A binder for this site on a pentapeptide repeat-containing protein from Haloarcula faces a chemically mixed surface. Aromatic rings and small residues, mostly in loops, lie among acidic and basic side chains, so covering the nonpolar parts also means accommodating the charges beside them. The binder here is a 90-residue minibinder. All structures and changes in binding described below are computed, not measured.

The target's sequence: MHITDDDVTPDDIRPDADLSGASLEDANLQNTDLSGANLSNATLRNADLSNANLQHANLNTATLSYADLSGAILYGADLAGADLRFATLTGADLRKTGLSLTEFKKAGAAVCGQEIRSVEHE

The starting binder, our first working design: MTPAEKIQEKLKEKLGKIQDYLMNKYLKRYLKKLDKGKLTKEDEEYFSMLVKKAIEIRRKIRKYKAGDDKLLKEIRDGIEELKRLVNAKN

Backbone model:
């Protein structure tokens, strides 16, 4: 685990964490458990979130451009207003996010290969 | 700043210019095709490939340590390849 924010420690990366507004650009957060975490308005540009558990996380207005979310669990996550340009979501669980596959594509996310874990409702 | 950190910073800057300018220009054309119903599966696969290559280069830059000349060459070659692929006509 690699953290880029001076005010964030590895112990802060846990379920239900309050990371609102955190500066996590370029962070290595792969395979972490951030279920239920508040990441609203956090900067996660270029972050590695591959295979992270983000179930029910609040990612409202987060900057996720160029982030690797491949294989991440985003079930029930709040992505409203998030910047997903060039984020990869291959194999991610996008169910109950309230966004369709088309909406992810319009946001500029790379969603190729989502047929296995596609959104449930459109 | 160490010599390795200076090299990492220069590489991040070079990659960042590709990401911020060339890929965003590519994305604008890509989204225009999507809006007009002209986006193909090949277009989606090419876009996904560009995104993955940028991510892999960034991971290599993070791992770079002084004296790893093989990894440095891989990073530089990857950046130039990404630049060519973003600029390719389709």
């Amino acid at each position: 685990m690699h953290i880029t924010d001076d005010d964030v420690t590895p112990d802060d990366i846990r379920p239900d964490a309050d990371l609102s507004g955190a500066s996590l650009e370029d962070a290595n957060l792969q395979n972490t458990d951030l279920s239920g975490a508040n990441l609203s308005n956090a900067t996660l540009r270029n972050a590695d979130l591959s295979n992270a558990n983000l179930q029910h996380a609040n990612l409202n207005t987060a900057t996720l451009s160029y982030a690797d979310l491949s294989g991440a669990i985003l079930y029930g996550a709040d992505l409203a207003g998030a910047d997903l340009r060039f984020a990869t979501l291959t194999g991610a669980d996008l169910r109950k996010t309230g966004l369709s596959l088309t909406e992810f594509k319009k946001a500029g996310a790379a969603v190729c290969g989502q047929e296995i874990r596609s959104v449930e409702h459109e | 700043m160490t010599p390795a950190e200076k090299i990492q910073e220069k590489l991040k800057e070079k990659l960042g210019k590709i990401q911020d300018y060339l890929m965003n220009k590519y994305l604008k054309r890509y989204l225009k095709k999507l809006d007009k119903g002209k986006l193909t599966k090949e277009d989606e696969e090419y876009f996904s490939m560009l995104v993955k290559k940028a991510i892999e280069i960034r991971r290599k830059i993070r791992k770079y340590k002084a004296g790893d000349d093989k990894l440095l060459k891989e990073i530089r070659d990857g950046i130039e390849e990404l630049k060519r692929l973003v600029n390719a006509k389709n």

How would binding shift if the binder took on phenylalanine in place of Leu31 and glutamine in place of Arg62? It would probably weaken sharply. In helix 1, the new ring keeps leucine's contact with the target's Lys106 and also reaches Gly108. In helix 2, glutamine still hydrogen-bonds to the backbone of the target's Asp26, but gives up arginine's salt bridge there and its bond to the Asn46 backbone. Either mutation could be responsible, and neither is kept.

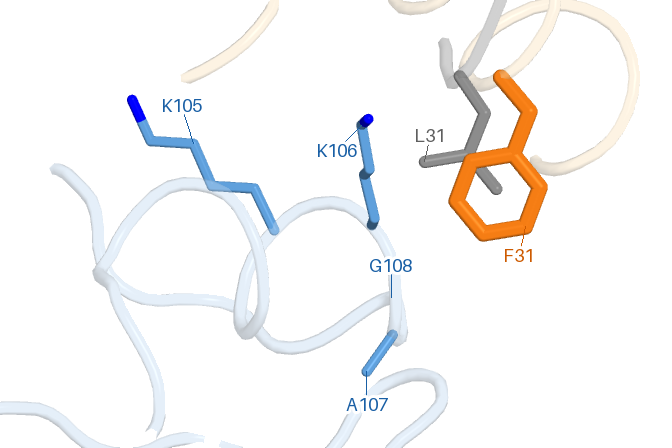
Phenylalanine in place of Leu31 near the target's Lys106 and Gly108, with the old side chain gray, the new one orange and target residues blue. Dashes in these pictures mark polar contacts in a single prediction; only those that persist from model to model count as bonds in the text.

What is the expected outcome of aspartate in place of Glu44 and alanine in place of Arg62? Probably improved binding. The shorter acid in helix 2 retains the salt bridge to the target's Lys105 and adds packing against Cys112. Alanine hardly reaches the target's Asp26, so arginine's bonds there seem dispensable. The target's Tyr66 loses the binder's Gln19 but gains Ala54, Ile55 and Arg58. The credit cannot be divided, and both mutations enter the working design.

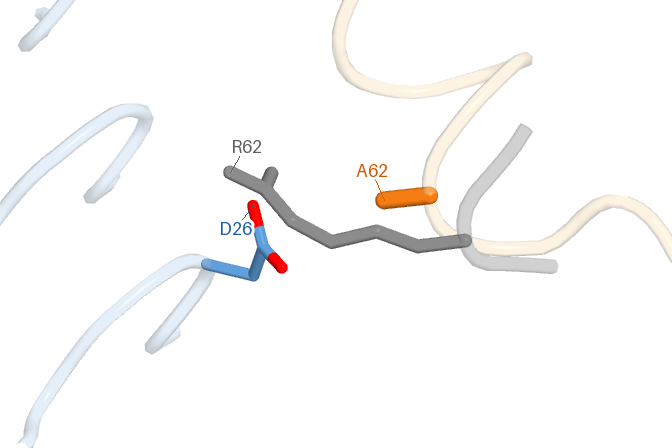
Alanine in place of Arg62 near the target's Asp26, with the old binder laid onto the new pose.

Is this binder improved by methionine in place of Leu31 and tyrosine in place of Phe47? It appears not; predicted binding worsens. Methionine rests on the target's Lys106 as leucine does. In helix 2, Phe47 lies against the target's Phe86, Gly108 and Ala110; tyrosine hydrogen-bonds to the backbone of Phe86 and Gly108 but stops packing on Gly108. Burying a hydroxyl may cost more than those bonds repay, though methionine could also be at fault. Both are dropped.

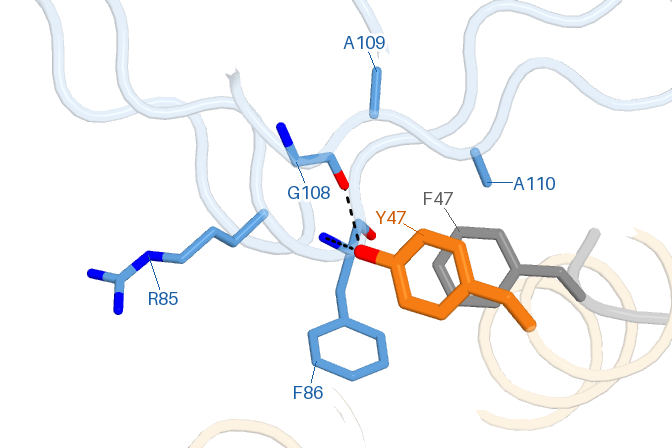
Tyrosine in place of Phe47, with the target's Phe86, Gly108 and Ala110.

So if I introduce lysine in place of Arg58, does predicted binding go down? Yes, steeply. Arginine lies against the target's Asn46 and Tyr66, while lysine keeps only Asn46. The binder's Asp20 and Ala54 also lose contact with Tyr66. Since the charge is unchanged, arginine's broad, flat end probably matters, and it stays.

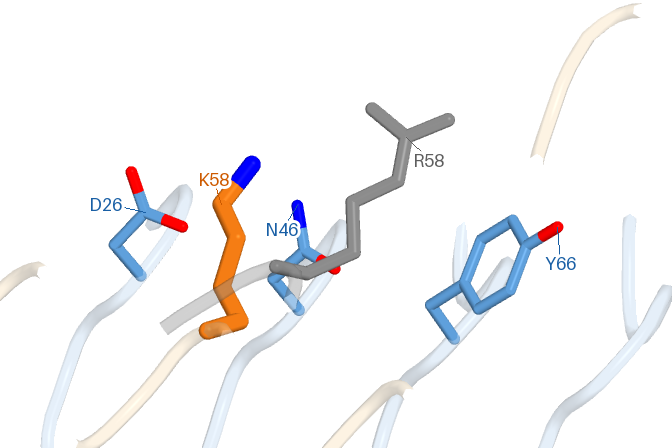
Lysine in place of Arg58, with the target's Asp26, Asn46 and Tyr66.

How would binding respond to isoleucine in place of Lys52? It would likely weaken. This helix 2 lysine only grazes the target's Thr88 and Thr90, and isoleucine only grazes Thr88, so the local contacts explain little. Elsewhere, the binder's Asp20, Ala54 and Ile55 lose the target's Tyr66 as Gln19 regains it, suggesting a less favorable fit. Lysine remains.

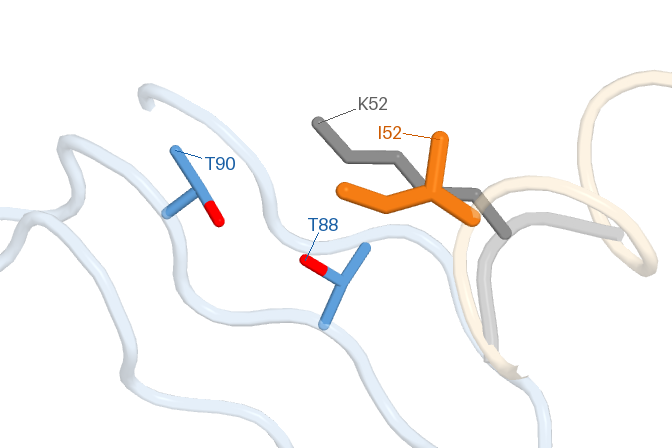
Isoleucine in place of Lys52 beside the target's Thr88 and Thr90.

What should we expect from phenylalanine in place of Leu27? Probably much diminished binding. Both side chains pack from helix 1 onto the target's Phe86 and Gly108. With the ring, however, the binder's Asn24 leaves Phe86, and its Ala54 and Ile55 leave Tyr66. The extra bulk may keep the helices from settling, so leucine is retained.

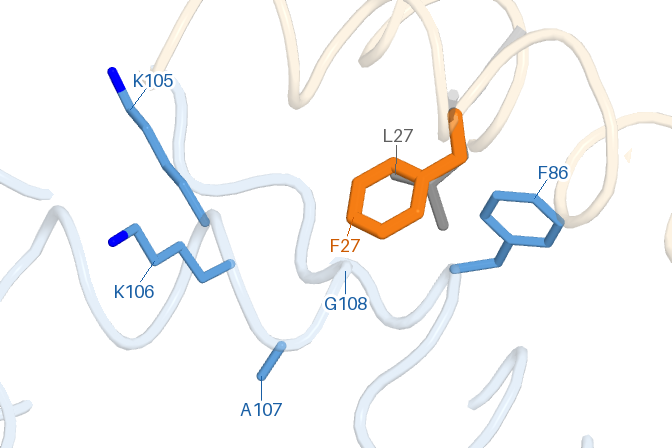
Phenylalanine in place of Leu27 near the target's Phe86 and Gly108.

Is the binder improved by aspartate in place of Asn24? It appears not; modelled binding declines. This helix 1 position trades packing on the target's Phe86 for a salt bridge with Arg85, while the binder's Asp20, Ile55 and Arg58 lose the target's Tyr66. The ion pair, which must compete with water, apparently cannot repay those losses. Asparagine stays.

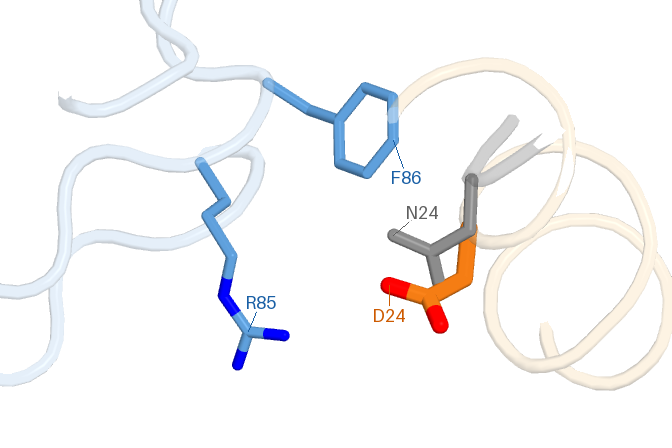
Aspartate in place of Asn24, with the target's Arg85 and Phe86.

If I introduce valine in place of Gln19, does predicted binding go down? No, it goes up. In the working design, this helix 1 glutamine only brushes the target's Tyr66, whereas valine packs against it. The binder's Asp20 now packs there too, and its Arg58 gains a hydrogen bond to the target's Asn46. A compact nonpolar group seems to suit the ring better than a flexible amide. Valine joins the working design.

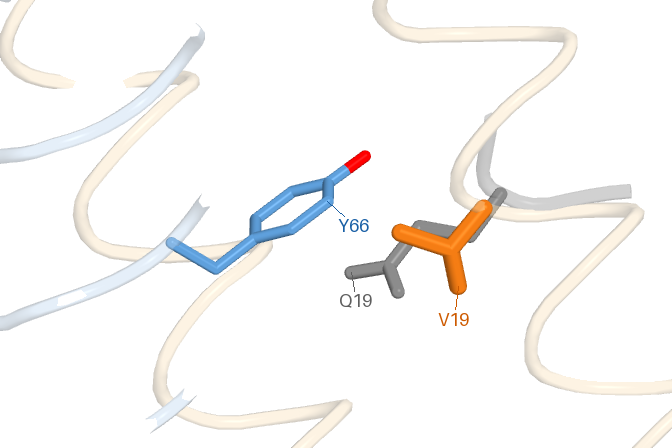
Valine in place of Gln19 beside the target's Tyr66.

How would binding shift with aspartate in place of Glu45? It would probably not shift. The helix 2 glutamate rests on the target's Cys112, which the shorter acid scarcely reaches. That contact seems to contribute little, and the working design keeps glutamate.

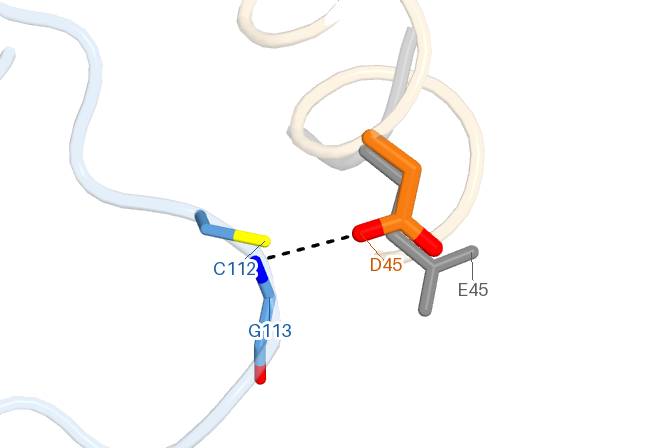
Aspartate in place of Glu45 near the target's Cys112 and Gly113.

What is the expected outcome of phenylalanine in place of Tyr26 and lysine in place of Ile55? Probably diminished binding. Neither ring at binder position 26, in helix 1, touches the target consistently. Isoleucine packs on the target's Tyr66 and Thr88; lysine loses Thr88 but hydrogen-bonds to Asn46 and the Tyr66 backbone. The binder's Val19 and Asp20 also stop packing on Tyr66. Lost packing is a plausible cause, although neither mutation is isolated. Neither is adopted.

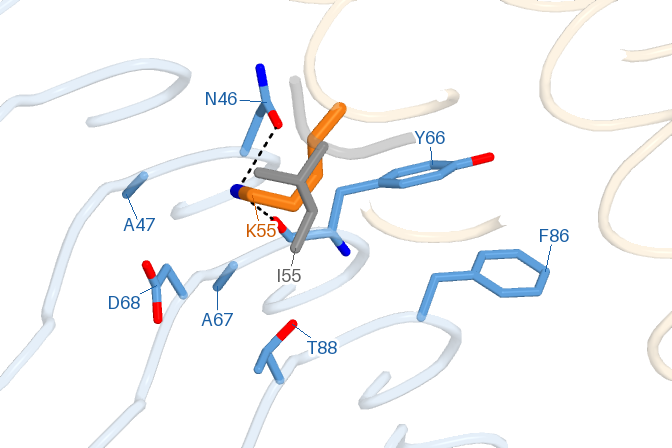
Lysine in place of Ile55, with the target's Asn46, Tyr66 and Thr88.

Does arginine in place of Phe47 improve the binder? It appears not; predicted binding falls greatly. Arginine hydrogen-bonds to the backbone of the target's Gly108 and Ala109, but abandons the packing on Phe86 and Ala110. As with tyrosine, backbone bonds seem a poor substitute for a nonpolar ring on this patch. Phenylalanine stays.

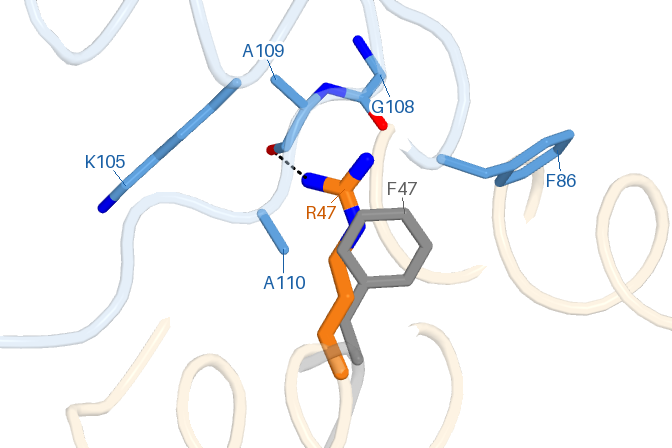
Arginine in place of Phe47, with the target's Phe86, Gly108, Ala109 and Ala110.

If I introduce isoleucine in place of Leu31 and leucine in place of Arg59, does computed binding go down? Yes, it drops. Isoleucine makes only glancing contact with the target's Lys106. In helix 2, Arg59 forms salt bridges with the target's Asp48 and Asp68, which uncharged leucine cannot replace. Packing on the target's Tyr66 and Thr88 also thins. Either mutation may contribute, and both are set aside.

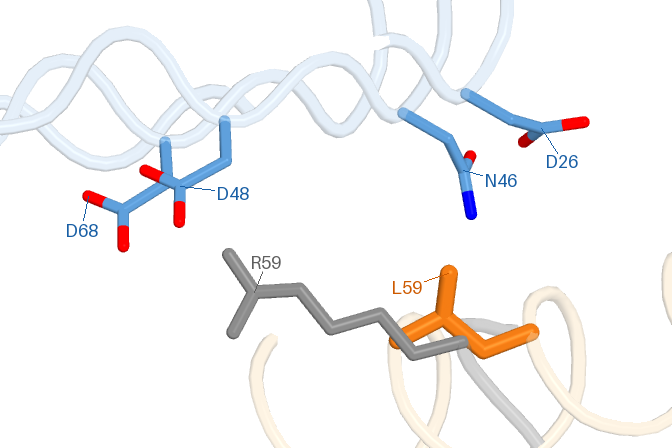
Leucine in place of Arg59, with the target's Asn46, Asp48 and Asp68.

How would binding change with tyrosine in place of Lys41? It would probably stay about the same. This helix 2 lysine skims the target's Gln114, while tyrosine packs on Cys112. Added contact in this region seems to earn little, and lysine is kept.

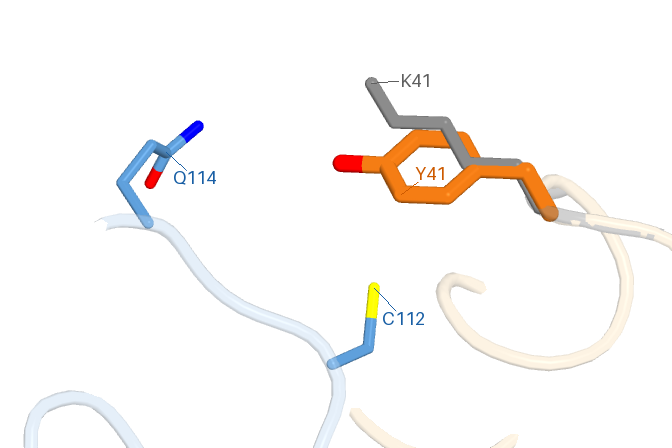
Tyrosine in place of Lys41 near the target's Cys112 and Gln114.

What is expected from alanine in place of Phe47 and glutamate in place of Arg59? Probably far weaker binding. Neither new side chain holds a lasting contact. Alanine is too small to cover the target's Phe86, Gly108 and Ala110, and glutamate replaces the partner of the target's Asp48 and Asp68 with a like charge. Their separate costs are unknown, and the working design is unchanged.

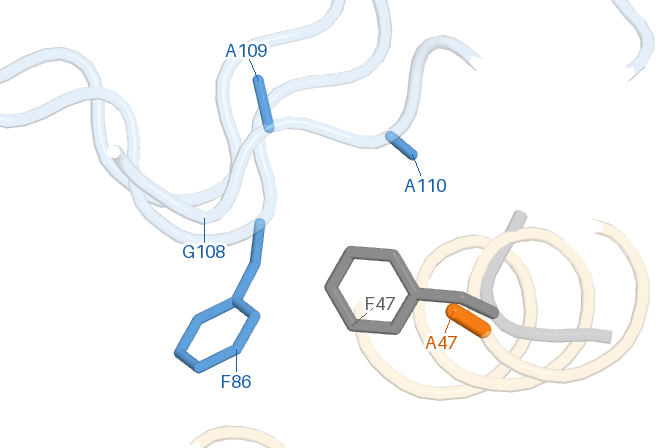
Alanine in place of Phe47, with the target's Phe86, Gly108 and Ala110.

Is the binder improved by glycine in place of Ala62? It appears not; predicted binding is essentially unchanged. Alanine now rests against the target's Asp26, and glycine loses that contact, so the methyl group probably adds little. Alanine remains.

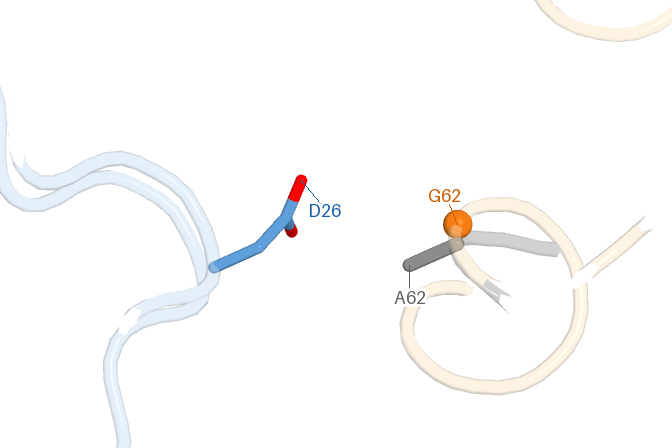
Glycine in place of Ala62 near the target's Asp26.

If I introduce glutamine in place of Met23, does predicted binding go down? Yes, by a wide margin. Methionine packs from helix 1 against the target's Phe86. The variant cannot be placed reliably on the target, so its contacts are unknown. A polar amide may be a poor stand-in for methionine's greasy chain, and methionine stays.

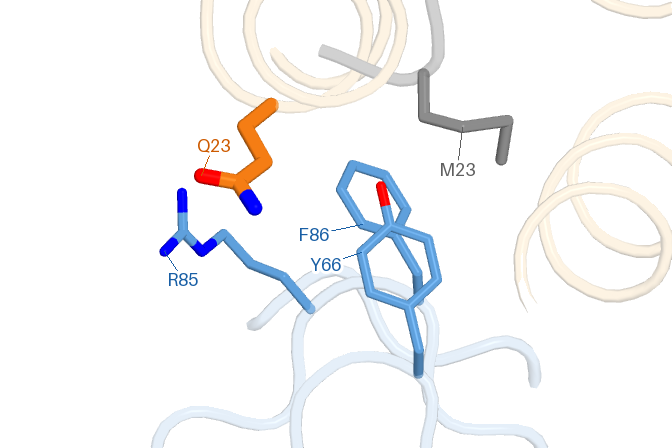
Glutamine in place of Met23 near the target's Tyr66, Arg85 and Phe86, with the variant laid onto the earlier design's pose.

How would binding shift with aspartate in place of Leu31 and isoleucine in place of Arg58? It would likely weaken. Aspartate hardly meets the target's Lys106, despite their opposite charges. Isoleucine preserves packing on the target's Asn46 and Tyr66 but cannot hydrogen-bond to Asn46, and the binder's Val19 and Asp20 stop packing on Tyr66. The cause cannot be pinned on one mutation, and neither is kept.

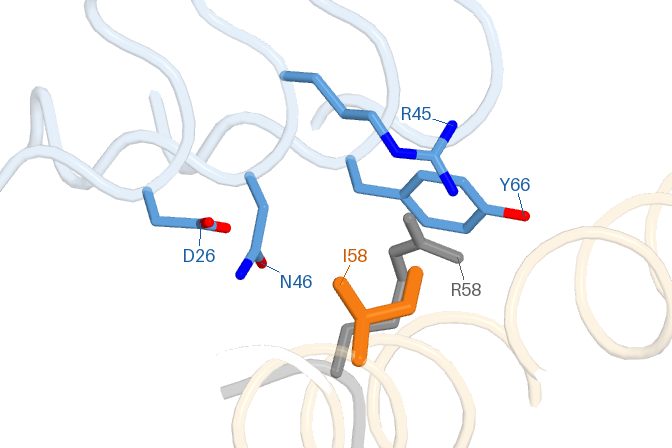
Isoleucine in place of Arg58, with the target's Asn46 and Tyr66.

What is the expected outcome of threonine in place of Asn24 and glutamate in place of Ala62? Probably greatly diminished binding. Threonine loses asparagine's contact with the target's Phe86, and glutamate brings a negative charge close to the target's Asp26. Lost packing and repulsion could each contribute. Both mutations are discarded.

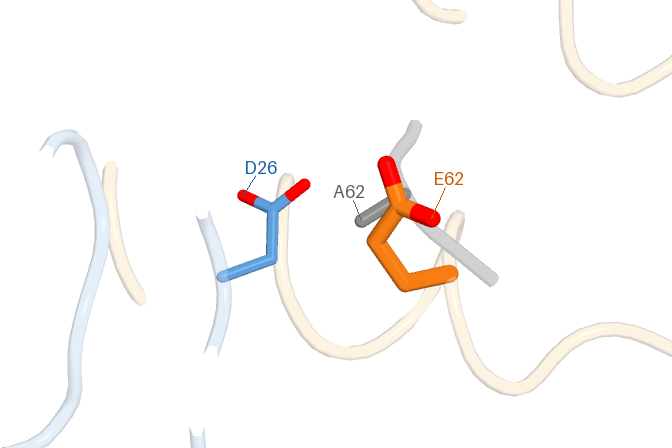
Glutamate in place of Ala62 beside the target's Asp26.

The best design overall carries valine in place of Gln19, aspartate in place of Glu44 and alanine in place of Arg62. It is predicted to bind far better than the starting binder, with a confidently modelled interface.

Its sequence: MTPAEKIQEKLKEKLGKIVDYLMNKYLKRYLKKLDKGKLTKEDDEYFSMLVKKAIEIRRKIAKYKAGDDKLLKEIRDGIEELKRLVNAKN

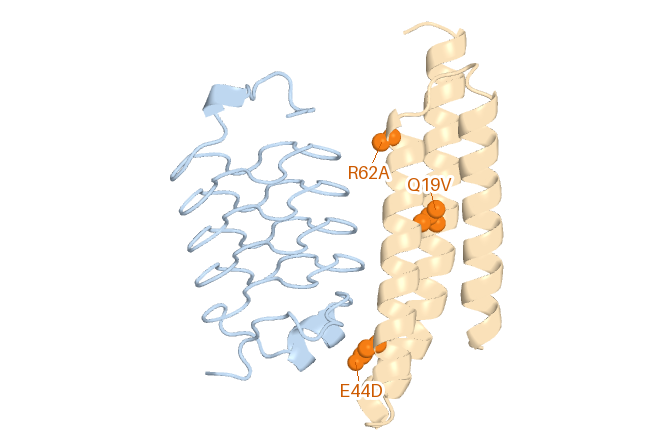
The whole final complex, with the target pale blue, the binder pale orange and side chains that differ from the start as orange spheres.

The predictions favor close, largely nonpolar cover for the target's aromatic rings. Around the target's Phe86, that means the binder's Met23, Leu27, Phe47 and Val51, with neutral Asn24 alongside. Around the target's Tyr66, it means the binder's Val19, Ala54 and Ile55, with Asp20 hydrogen-bonding to the tyrosine and Arg58 linking it to the target's Asn46.

On evidence from paired mutations only, they also favor the binder's Arg59 facing the target's Asp48 and Asp68, Asp44 facing Lys105, and Leu31 against Lys106. A small, neutral residue suffices at binder position 62, while positions 41 and 45 tolerate the changes tried. The models suggest avoiding polar replacements at binder positions 23 and 47, extra bulk at 27, lysine at 58, isoleucine at 52, acids facing the target's aspartates, and new hydrogen bonds or salt bridges gained at the expense of packing on Tyr66 and Phe86.